# Substitutions in a nanobody against a DUF1272 protein

The target was a DUF1272 domain-containing protein from Burkholderiales. The site, made mostly of loop and helix residues, was approached by a 113-residue nanobody.

Target sequence: MQLSPERNAMLELRPSCEHCAKPLPPHAADARICSYECTFCAACAEQLLQDVCPNCGGGFVPRPIRPARDWKNGNYLGNDPARTEPKYRPVDLAAHAGLVARLRNVPPQER

Starting nanobody: DVQLVESGGGLVQPGGSLRLSCAASESVSNFDFMAWYRQGPGEQRELVAVIYKYAGSQYADSVKGRFTISRDNAKNMVYLLMSNLRPEDTAVYYCNRNVLSPWGQGTQVTVSS

Predicted complex (target, then binder):
Amino acid sequence: MQLSPERNAMLELRPSCEHCAKPLPPHAADARICSYECTFCAACAEQLLQDVCPNCGGGFVPRPIRPARDWKNGNYLGNDPARTEPKYRPVDLAAHAGLVARLRNVPPQER
Amino acid sequence: DVQLVESGGGLVQPGGSLRLSCAASESVSNFDFMAWYRQGPGEQRELVAVIYKYAGSQYADSVKGRFTISRDNAKNMVYLLMSNLRPEDTAVYYCNRNVLSPWGQGTQVTVSS
């Protein structure tokens, strides 16, 4: 557990897809996050979750890269590592389909 | 461009079994997942089963214990073994790895006495 006040302002880098367990190391190009930091691989987010977050109903964006080197100001994985403990919470896709149906024609910015 | 072709459907009596096949134009071991969907008359398409590369398989509640999804990497095939079939399983079955891609023609399964 982080005890710093800054943990509320820092993006949590989760180590794997919460739905399918695919590894998502910090450099993964296919990690996707919602505004509450639920983390999925692109395949799950796009194909199974259909761009609807199962936790909030919002959209997904590519997860930003935290650098592996200290390019500036000590803001890198060496000082601010990714989480190592997986968060595996597979989505009930049948239940999720109802949420998707309600939001299918609503652009994420209008949700 | 991955091509997927469904086969193995047919007419079967209640309680019977069928195995559906999904042939892929490239290695199925490269897919993060592969899924079977079905669409009954006048119904929305629904997810039936999914098999993941890094996890196991998941099933719709209506088919748990009766259907088994599997893959054969050597043959580039994904299968759906359906047993103890019921009339409500009547549908066109589709395989897909990317719901944004066009759906194939599917394979018809009809369960009728």
């Amino acid at each position: 557990m982080q005890l710093s006040p800054e943990r509320n302002a820092m993006l949590e880098l989760r180590p794997s897809c919460e739905h399918c367990a695919k590894p998502l190391p910090p450099h993964a190009a296919d990690a996707r996050i919602c505004s509450y930091e639920c983390t999925f691989c692109a395949a799950c987010a796009e194909q199974l979750l259909q761009d609807v977050c199962p936790n909030c109903g919002g959209g997904f964006v590519p997860r930003p890269i935290r650098p592996a080197r200290d390019w500036k100001n000590g803001n890198y994985l060496g000082n601010d590592p990714a989480r190592t403990e997986p968060k595996y919470r597979p989505v009930d896709l049948a239940a999720h389909a109802g949420l998707v149906a309600r939001l299918r024609n609503v652009p994420p910015q209008e949700r | 461009d991955v091509q997927l072709v469904e086969s193995g459907g047919g007419l079967v009596q209640p309680g019977g079994s069928l195995r559906l096949s999904c042939a892929a134009s490239e290695s199925v071991s490269n897919f993060d997942f592969m899924a079977w969907y079905r669409q009954g008359p006048g119904e929305q398409r629904e997810l039936v089963a999914v098999i993941y590369k890094y996890a196991g398989s998941q099933y719709a509640d209506s088919v748990k214990g009766r259907f088994t999804i599997s893959r054969d990497n050597a043959k580039n095939m994904v299968y759906l073994l359906m047993s103890n079939l019921r009339p409500e399983d009547t549908a066109v079955y589709y395989c897909n790895r990317n719901v944004l891609s066009p759906w194939g023609q599917g394979t018809q399964v009809t369960v009728s006495s």

Nothing here was measured: the structures and the effects on binding were all computed predictions. Numbering is sequential along each chain and follows no antibody scheme.

In the starting model, the nanobody's CDR2 laid Tyr52, Tyr54 and Ala55 along the target loop from His19 to Pro23. In CDR1, Asp32 formed a salt bridge with target Lys22, while Phe33 rested on the target helix at Ala43, Gln47 and Leu48. CDR3 met target Gln47 through Asn98 and Val99. Each step made substitutions in the best design so far, called the parent sequence.

## Step 1. N30S, V99A and S101G

N30S, V99A and S101G, placed in the parent sequence, left predicted binding about where it was. Binder positions 30 in CDR1 and 101 in CDR3 had no lasting contact with the target before or after. Binder Ala99 traded valine's packing on target Gln47 for a hydrogen bond between their backbones, and binder Leu100 came to rest on target Gln50. These changes may have balanced out, and none was kept.

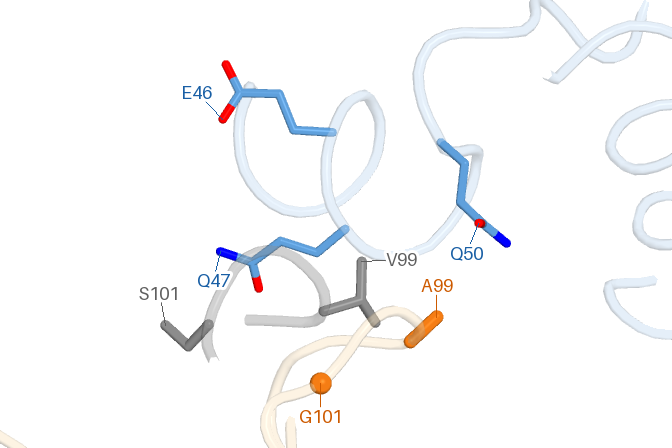
V99A and S101G near target Glu46, Gln47 and Gln50, with old side chains in gray, new ones in orange and target residues in blue. Throughout, dashed lines are the polar contacts of just the one model drawn; the text follows the consensus of the predictions, so the two can differ.

## Step 2. Y52E

In the model, Y52E made the binder far less sticky toward the target. Tyr52 of CDR2 had hydrogen-bonded to target His19 and packed against His19, Cys20 and Leu48. With glutamate, no reliable bound arrangement emerged. A carboxylate probably made a poor replacement for a broad ring on this partly nonpolar surface, and the tyrosine stayed.

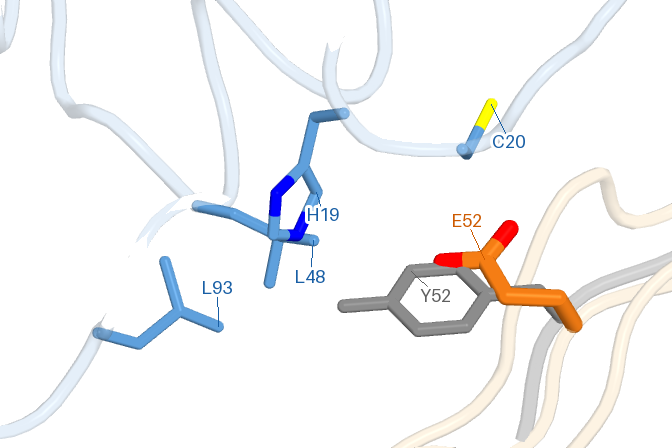
Y52E, overlaid on the parent's pose, with target His19, Cys20, Leu48 and Leu93.

## Step 3. A55Y, V99P and L100N

In the variant with A55Y, V99P and L100N, predicted binding was much weaker than in the parent sequence. Binder Ala55 had sat against target Cys20 and binder Val99 against target Gln47, while Leu100 lacked a steady partner. The variant could not be placed with confidence and was dropped. Tyrosine may have crowded the target loop, or proline may have constrained CDR3, but the effects could not be separated.

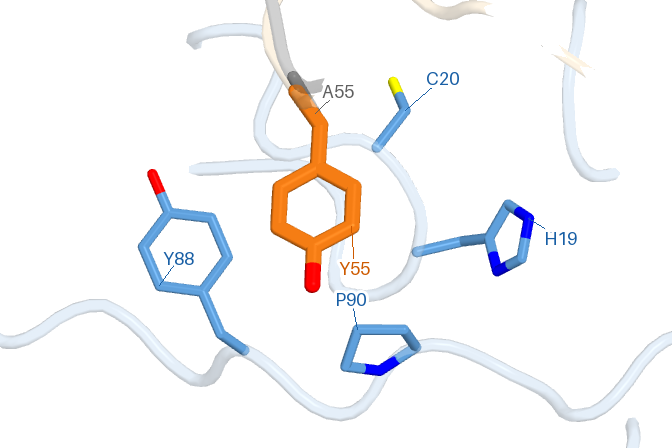
A55Y beside target His19, Cys20, Tyr88 and Pro90.

## Step 4. Y54N and V99I

Putting Y54N and V99I into the parent sequence shifted computed binding sharply for the worse. The ring of binder Tyr54 had covered target Ala21, Lys22 and Pro23, a stretch that small, polar asparagine would struggle to span. Isoleucine was the milder change, adding one carbon near target Gln47, though it could not be cleared of blame. The pair gave no dependable complex and was discarded.

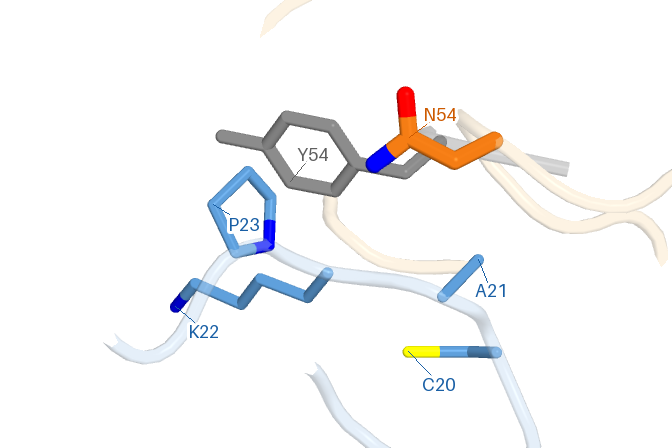
Y54N beside target Cys20, Ala21, Lys22 and Pro23.

## Step 5. F33S and Y54D

F33S and Y54D were predicted to leave the binder much less sticky. Together they removed the CDR1 ring from the target helix and a CDR2 ring from the target loop, and the binder's position became uncertain. Any attraction between the new aspartate and target Lys22 apparently failed to repay the lost packing. The parent sequence stood.

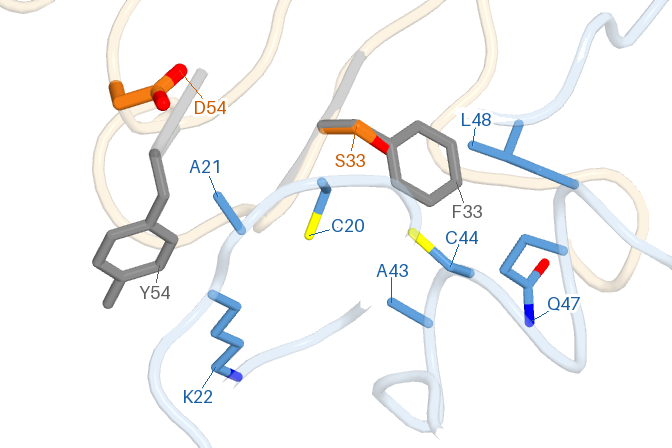
F33S and Y54D, overlaid on the parent's pose, with target Cys20, Ala21, Lys22, Ala43, Cys44, Gln47 and Leu48.

## Step 6. N98G

In the N98G variant, the modelled hold on the target was stronger than in the parent sequence. Asn98 of CDR3 had packed against target Gln47, which glycine only grazed, but its neighbours gained. Binder Val99 formed a backbone-to-backbone hydrogen bond with target Gln47 and leaned on Gln50, while binder Leu100 reached target Glu46.

Glycine allows backbone angles that other residues resist, so it plausibly let CDR3 settle better against the end of the helix. N98G was carried forward.

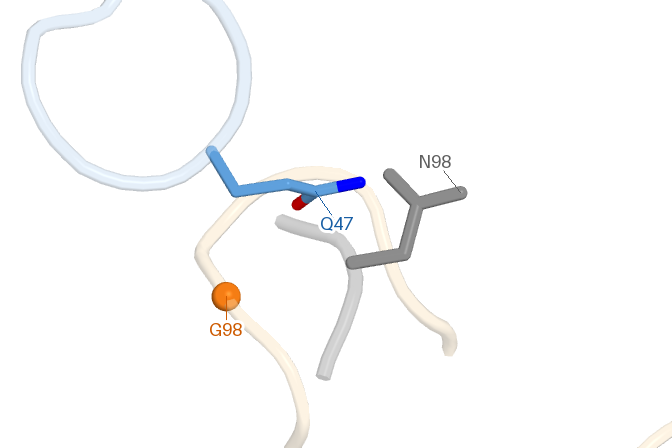
N98G beside target Gln47.

## Step 7. Y54W and L100R

Y54W and L100R, added to the new parent sequence, shifted predicted binding favorably. Binder Trp54 kept tyrosine's contacts with target Ala21, Lys22 and Pro23 and extended to Cys20, as suits a larger ring. Binder Ala55 also regained its packing on Cys20.

In CDR3, Arg100 gave up leucine's packing on target Glu46 and Gln47 but kept the hydrogen bond from its own backbone to Gln47. It lay against target Gln50, hydrogen-bonded to that residue's backbone and formed a salt bridge with target Asp51, a natural role for a long, positive side chain. Binder Val99 stopped packing on Gln47. Either substitution could have supplied the gain, and both were kept.

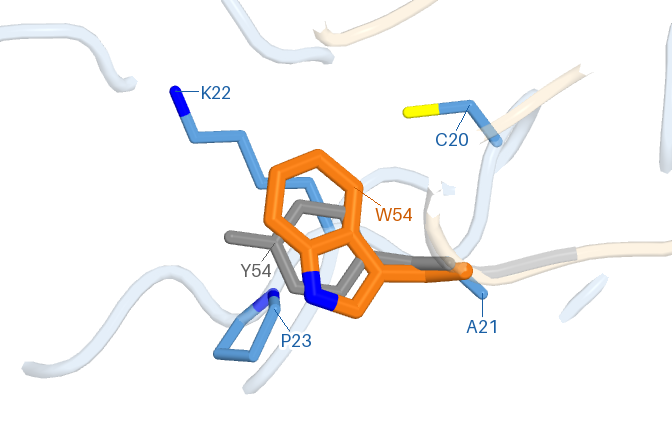
Y54W beside target Cys20, Ala21, Lys22 and Pro23.

## Step 8. Y52G and S101R

As modelled, Y52G and S101R rendered the binder far less sticky. Gly52 lost all of tyrosine's contacts with target His19, Cys20 and Leu48, and Arg101 lost serine's faint touch on target Gln47. Binder Ala55 gained a backbone hydrogen bond with target Cys20, and binder Asp32 no longer sat near the like charge of target Asp30, but these did not compensate. The missing ring seemed the likelier cause, and neither substitution was retained.

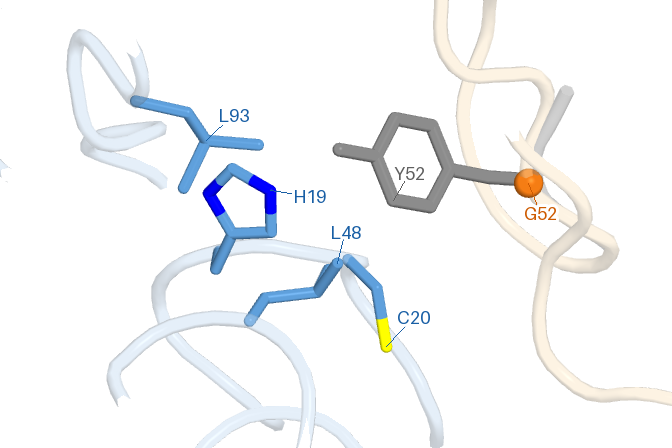
Y52G beside target His19, Cys20, Leu48 and Leu93.

## Step 9. D32Q and A55W

With D32Q and A55W, the computed association was much weaker than in the parent sequence. Neutral glutamine could not preserve the salt bridge from binder Asp32 to target Lys22. Tryptophan may also have been too large for the place where binder Ala55 met target Cys20 and Tyr88. No trustworthy complex was available to distinguish these explanations, and the pair was dropped.

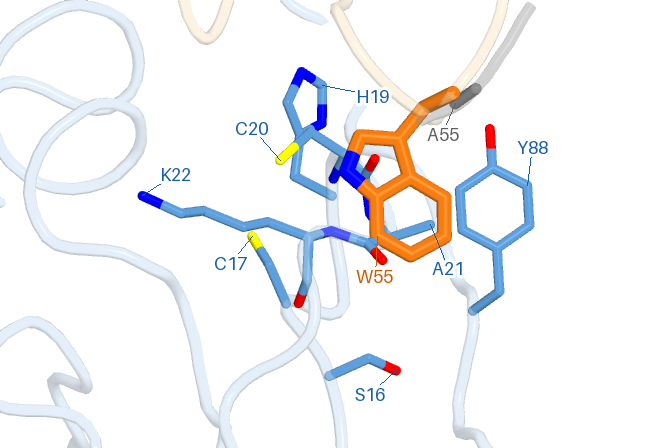
A55W, overlaid on the parent's pose, with target residues including His19, Cys20, Lys22 and Tyr88.

## Step 10. Q58K, V99Y and S101T

Introducing Q58K, V99Y and S101T moved predicted binding a long way in the unfavorable direction. Gln58 of CDR2 had hydrogen-bonded to the backbone of target Val91 and packed on Leu93, whereas lysine only brushed target Tyr88. Binder Tyr99 maintained backbone bonding to target Gln47 and packing on Gln50, and binder Thr101 stayed marginal. Binder Arg100 shifted its packing from target Gln50 to Gln47. These contacts did not readily explain so large a loss. The parent sequence was unchanged.

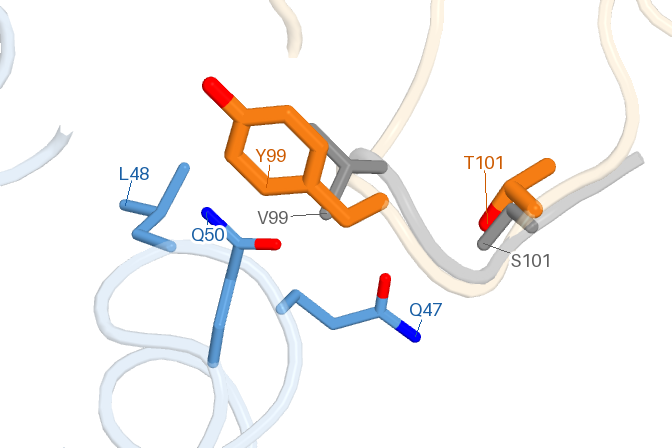
V99Y and S101T beside target Gln47, Leu48 and Gln50.

## Step 11. Y52I and W54E

Y52I and W54E made the binder much less sticky in the prediction. Both CDR2 rings that had lain along target His19 to Pro23 were gone, and no convincing placement remained. Isoleucine, though hydrophobic, has no hydroxyl to offer His19, and glutamate lacks tryptophan's broad face, so both may have contributed. Neither went forward.

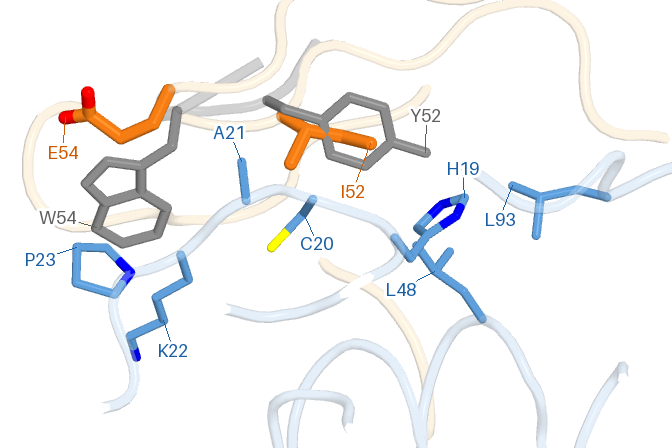
Y52I and W54E, overlaid on the parent's pose, with target His19 to Pro23, Leu48 and Leu93.

## Step 12. Y52R and S101L

In the Y52R and S101L variant, binding was expected to be far weaker than in the parent sequence. The model left the complex unresolved. Binder Ser101 had scarcely reached target Gln47, so suspicion fell mainly on position 52, where a flexible, charged chain replaced the ring against target His19, Cys20 and Leu48. The variant was set aside.

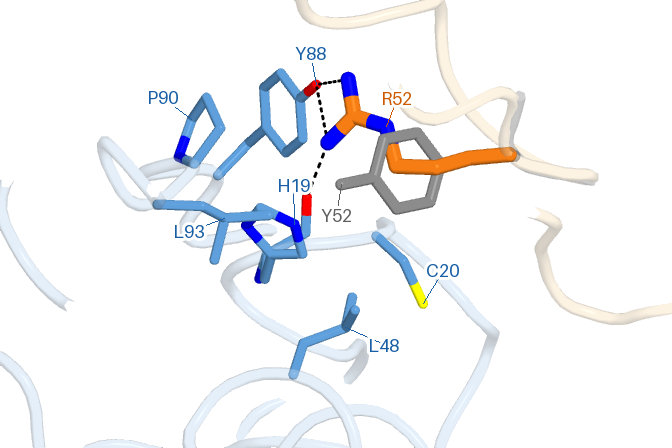
Y52R beside target His19, Cys20, Leu48, Tyr88, Pro90 and Leu93.

## Step 13. D32E, A55V and Q58S

D32E, A55V and Q58S, placed in the parent sequence, shifted modelled binding for the better. Binder Glu32, one methylene longer than aspartate, kept the salt bridge to target Lys22 and also packed on Ala43, although it remained near the negative charge of target Asp30. Binder Val55 met target Cys20 and Tyr88 as alanine had, perhaps filling the space more fully.

Binder Ser58 lost glutamine's contacts with target Val91 and Leu93, suggesting that they were dispensable here. Elsewhere, the backbone of binder Ser101 gained a hydrogen bond to target Gln47, and binder Tyr52 came off target Leu48. No single substitution could be credited, and all three entered the parent sequence.

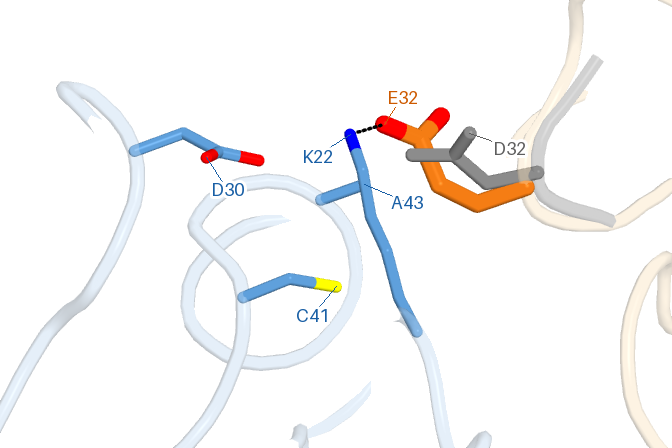
D32E beside target Lys22, Asp30, Cys41 and Ala43.

## Step 14. Y52T, W54Y and R100Y

By the prediction, Y52T, W54Y and R100Y left the binder far less sticky. Threonine was probably too short to reproduce tyrosine's contacts with target His19 and Cys20, and binder Tyr100 lacked the charge to pair with target Asp51. Tyrosine at binder position 54 had served in earlier parents, making it the least suspect change. The variant had no well-defined binding mode and was discarded.

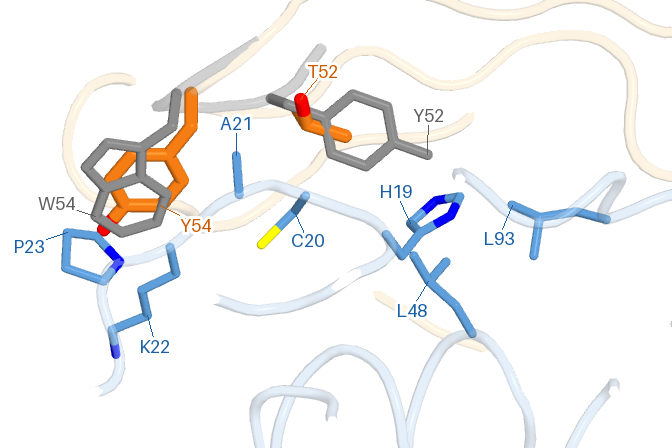
W54Y and Y52T beside target His19 to Pro23, Leu48 and Leu93.

## Step 15. F33W

In the F33W variant, the predicted grip on the target was weaker than in the parent sequence. Tryptophan still lay on target Ala43, Gln47 and Leu48 but lost phenylalanine's contact with Cys44. Target Gln47 also lost its backbone-to-backbone hydrogen bond with binder Val99 and its bond to the backbone of binder Ser101. The larger CDR1 ring may have disturbed the seating of CDR3 on the same helix, and Phe33 stayed.

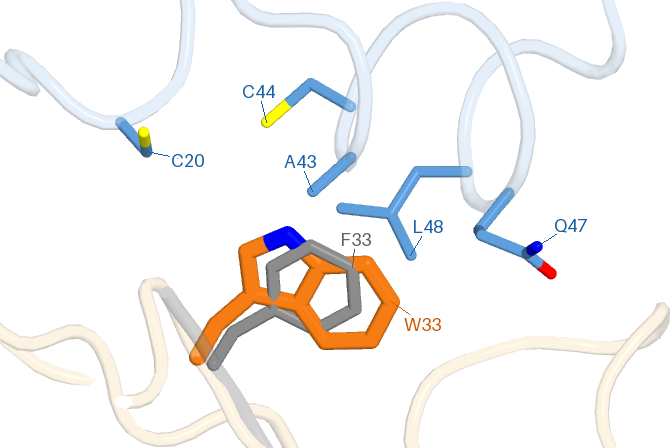
F33W beside target Cys20, Ala43, Cys44, Gln47 and Leu48.

## Step 16. Y52V, W54K and G98N

Y52V, W54K and G98N together shifted computed binding strongly for the worse. They stripped both CDR2 rings from the target loop, introduced a positive charge at a position that had faced target Lys22, and reversed the helpful CDR3 glycine substitution. Any of these could have hurt, and the model found no secure placement. The parent sequence was retained.

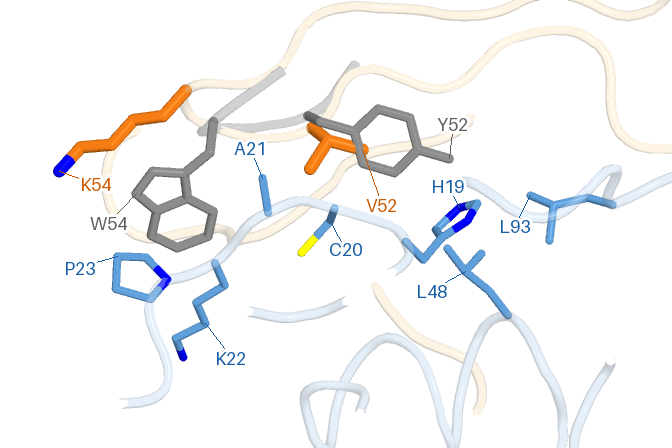
Y52V and W54K, overlaid on the parent's pose, with target His19 to Pro23, Leu48 and Leu93.

## The resulting design

The best design overall came from step 13 and carried D32E, Y54W, A55V, Q58S, N98G and L100R. Its predicted binding was far better than that of the starting nanobody, and its interface was modelled with confidence.

Final sequence: DVQLVESGGGLVQPGGSLRLSCAASESVSNFEFMAWYRQGPGEQRELVAVIYKWVGSSYADSVKGRFTISRDNAKNMVYLLMSNLRPEDTAVYYCNRGVRSPWGQGTQVTVSS

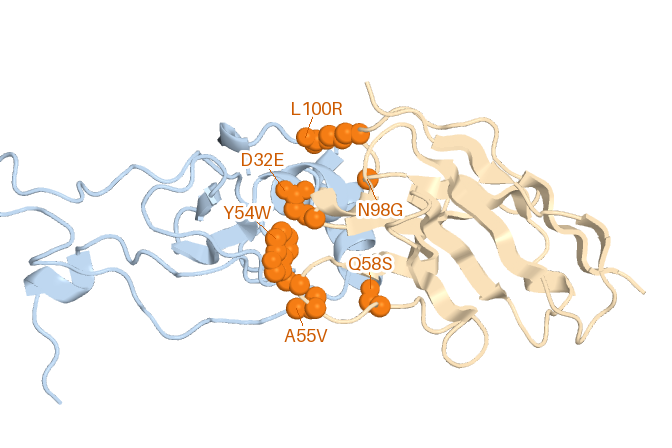
The whole final complex, with the target in pale blue, the binder in pale orange and the side chains that differ from the start as orange spheres.

## What this target wants from a binder

Along the target loop from His19 to Pro23, the predictions favored aromatic residues in CDR2: tyrosine at 52 to hydrogen-bond with His19, and a broad ring at 54, tryptophan in the best design. Every variant lacking Tyr52, or lacking a ring at 54, fared far worse, although only Y52E was tested alone. Binder position 55 suited a small nonpolar residue against target Cys20 and Tyr88.

In CDR1, the models favored an acidic residue at 32 for target Lys22, and phenylalanine at 33 on the target helix. In CDR3, they favored glycine at 98 and backbone hydrogen bonds from positions 99 to 101 to target Gln47, with binder Arg100 reaching target Gln50 and Asp51. Framework Leu47 packed on target Leu93 but was never varied.

The predictions argued against removing the CDR2 rings or enlarging binder Phe33 to tryptophan. Less certainly, because these changes came with others, they also disfavored a bulky aromatic at binder position 55 and the loss of charge from 32 or from Arg100.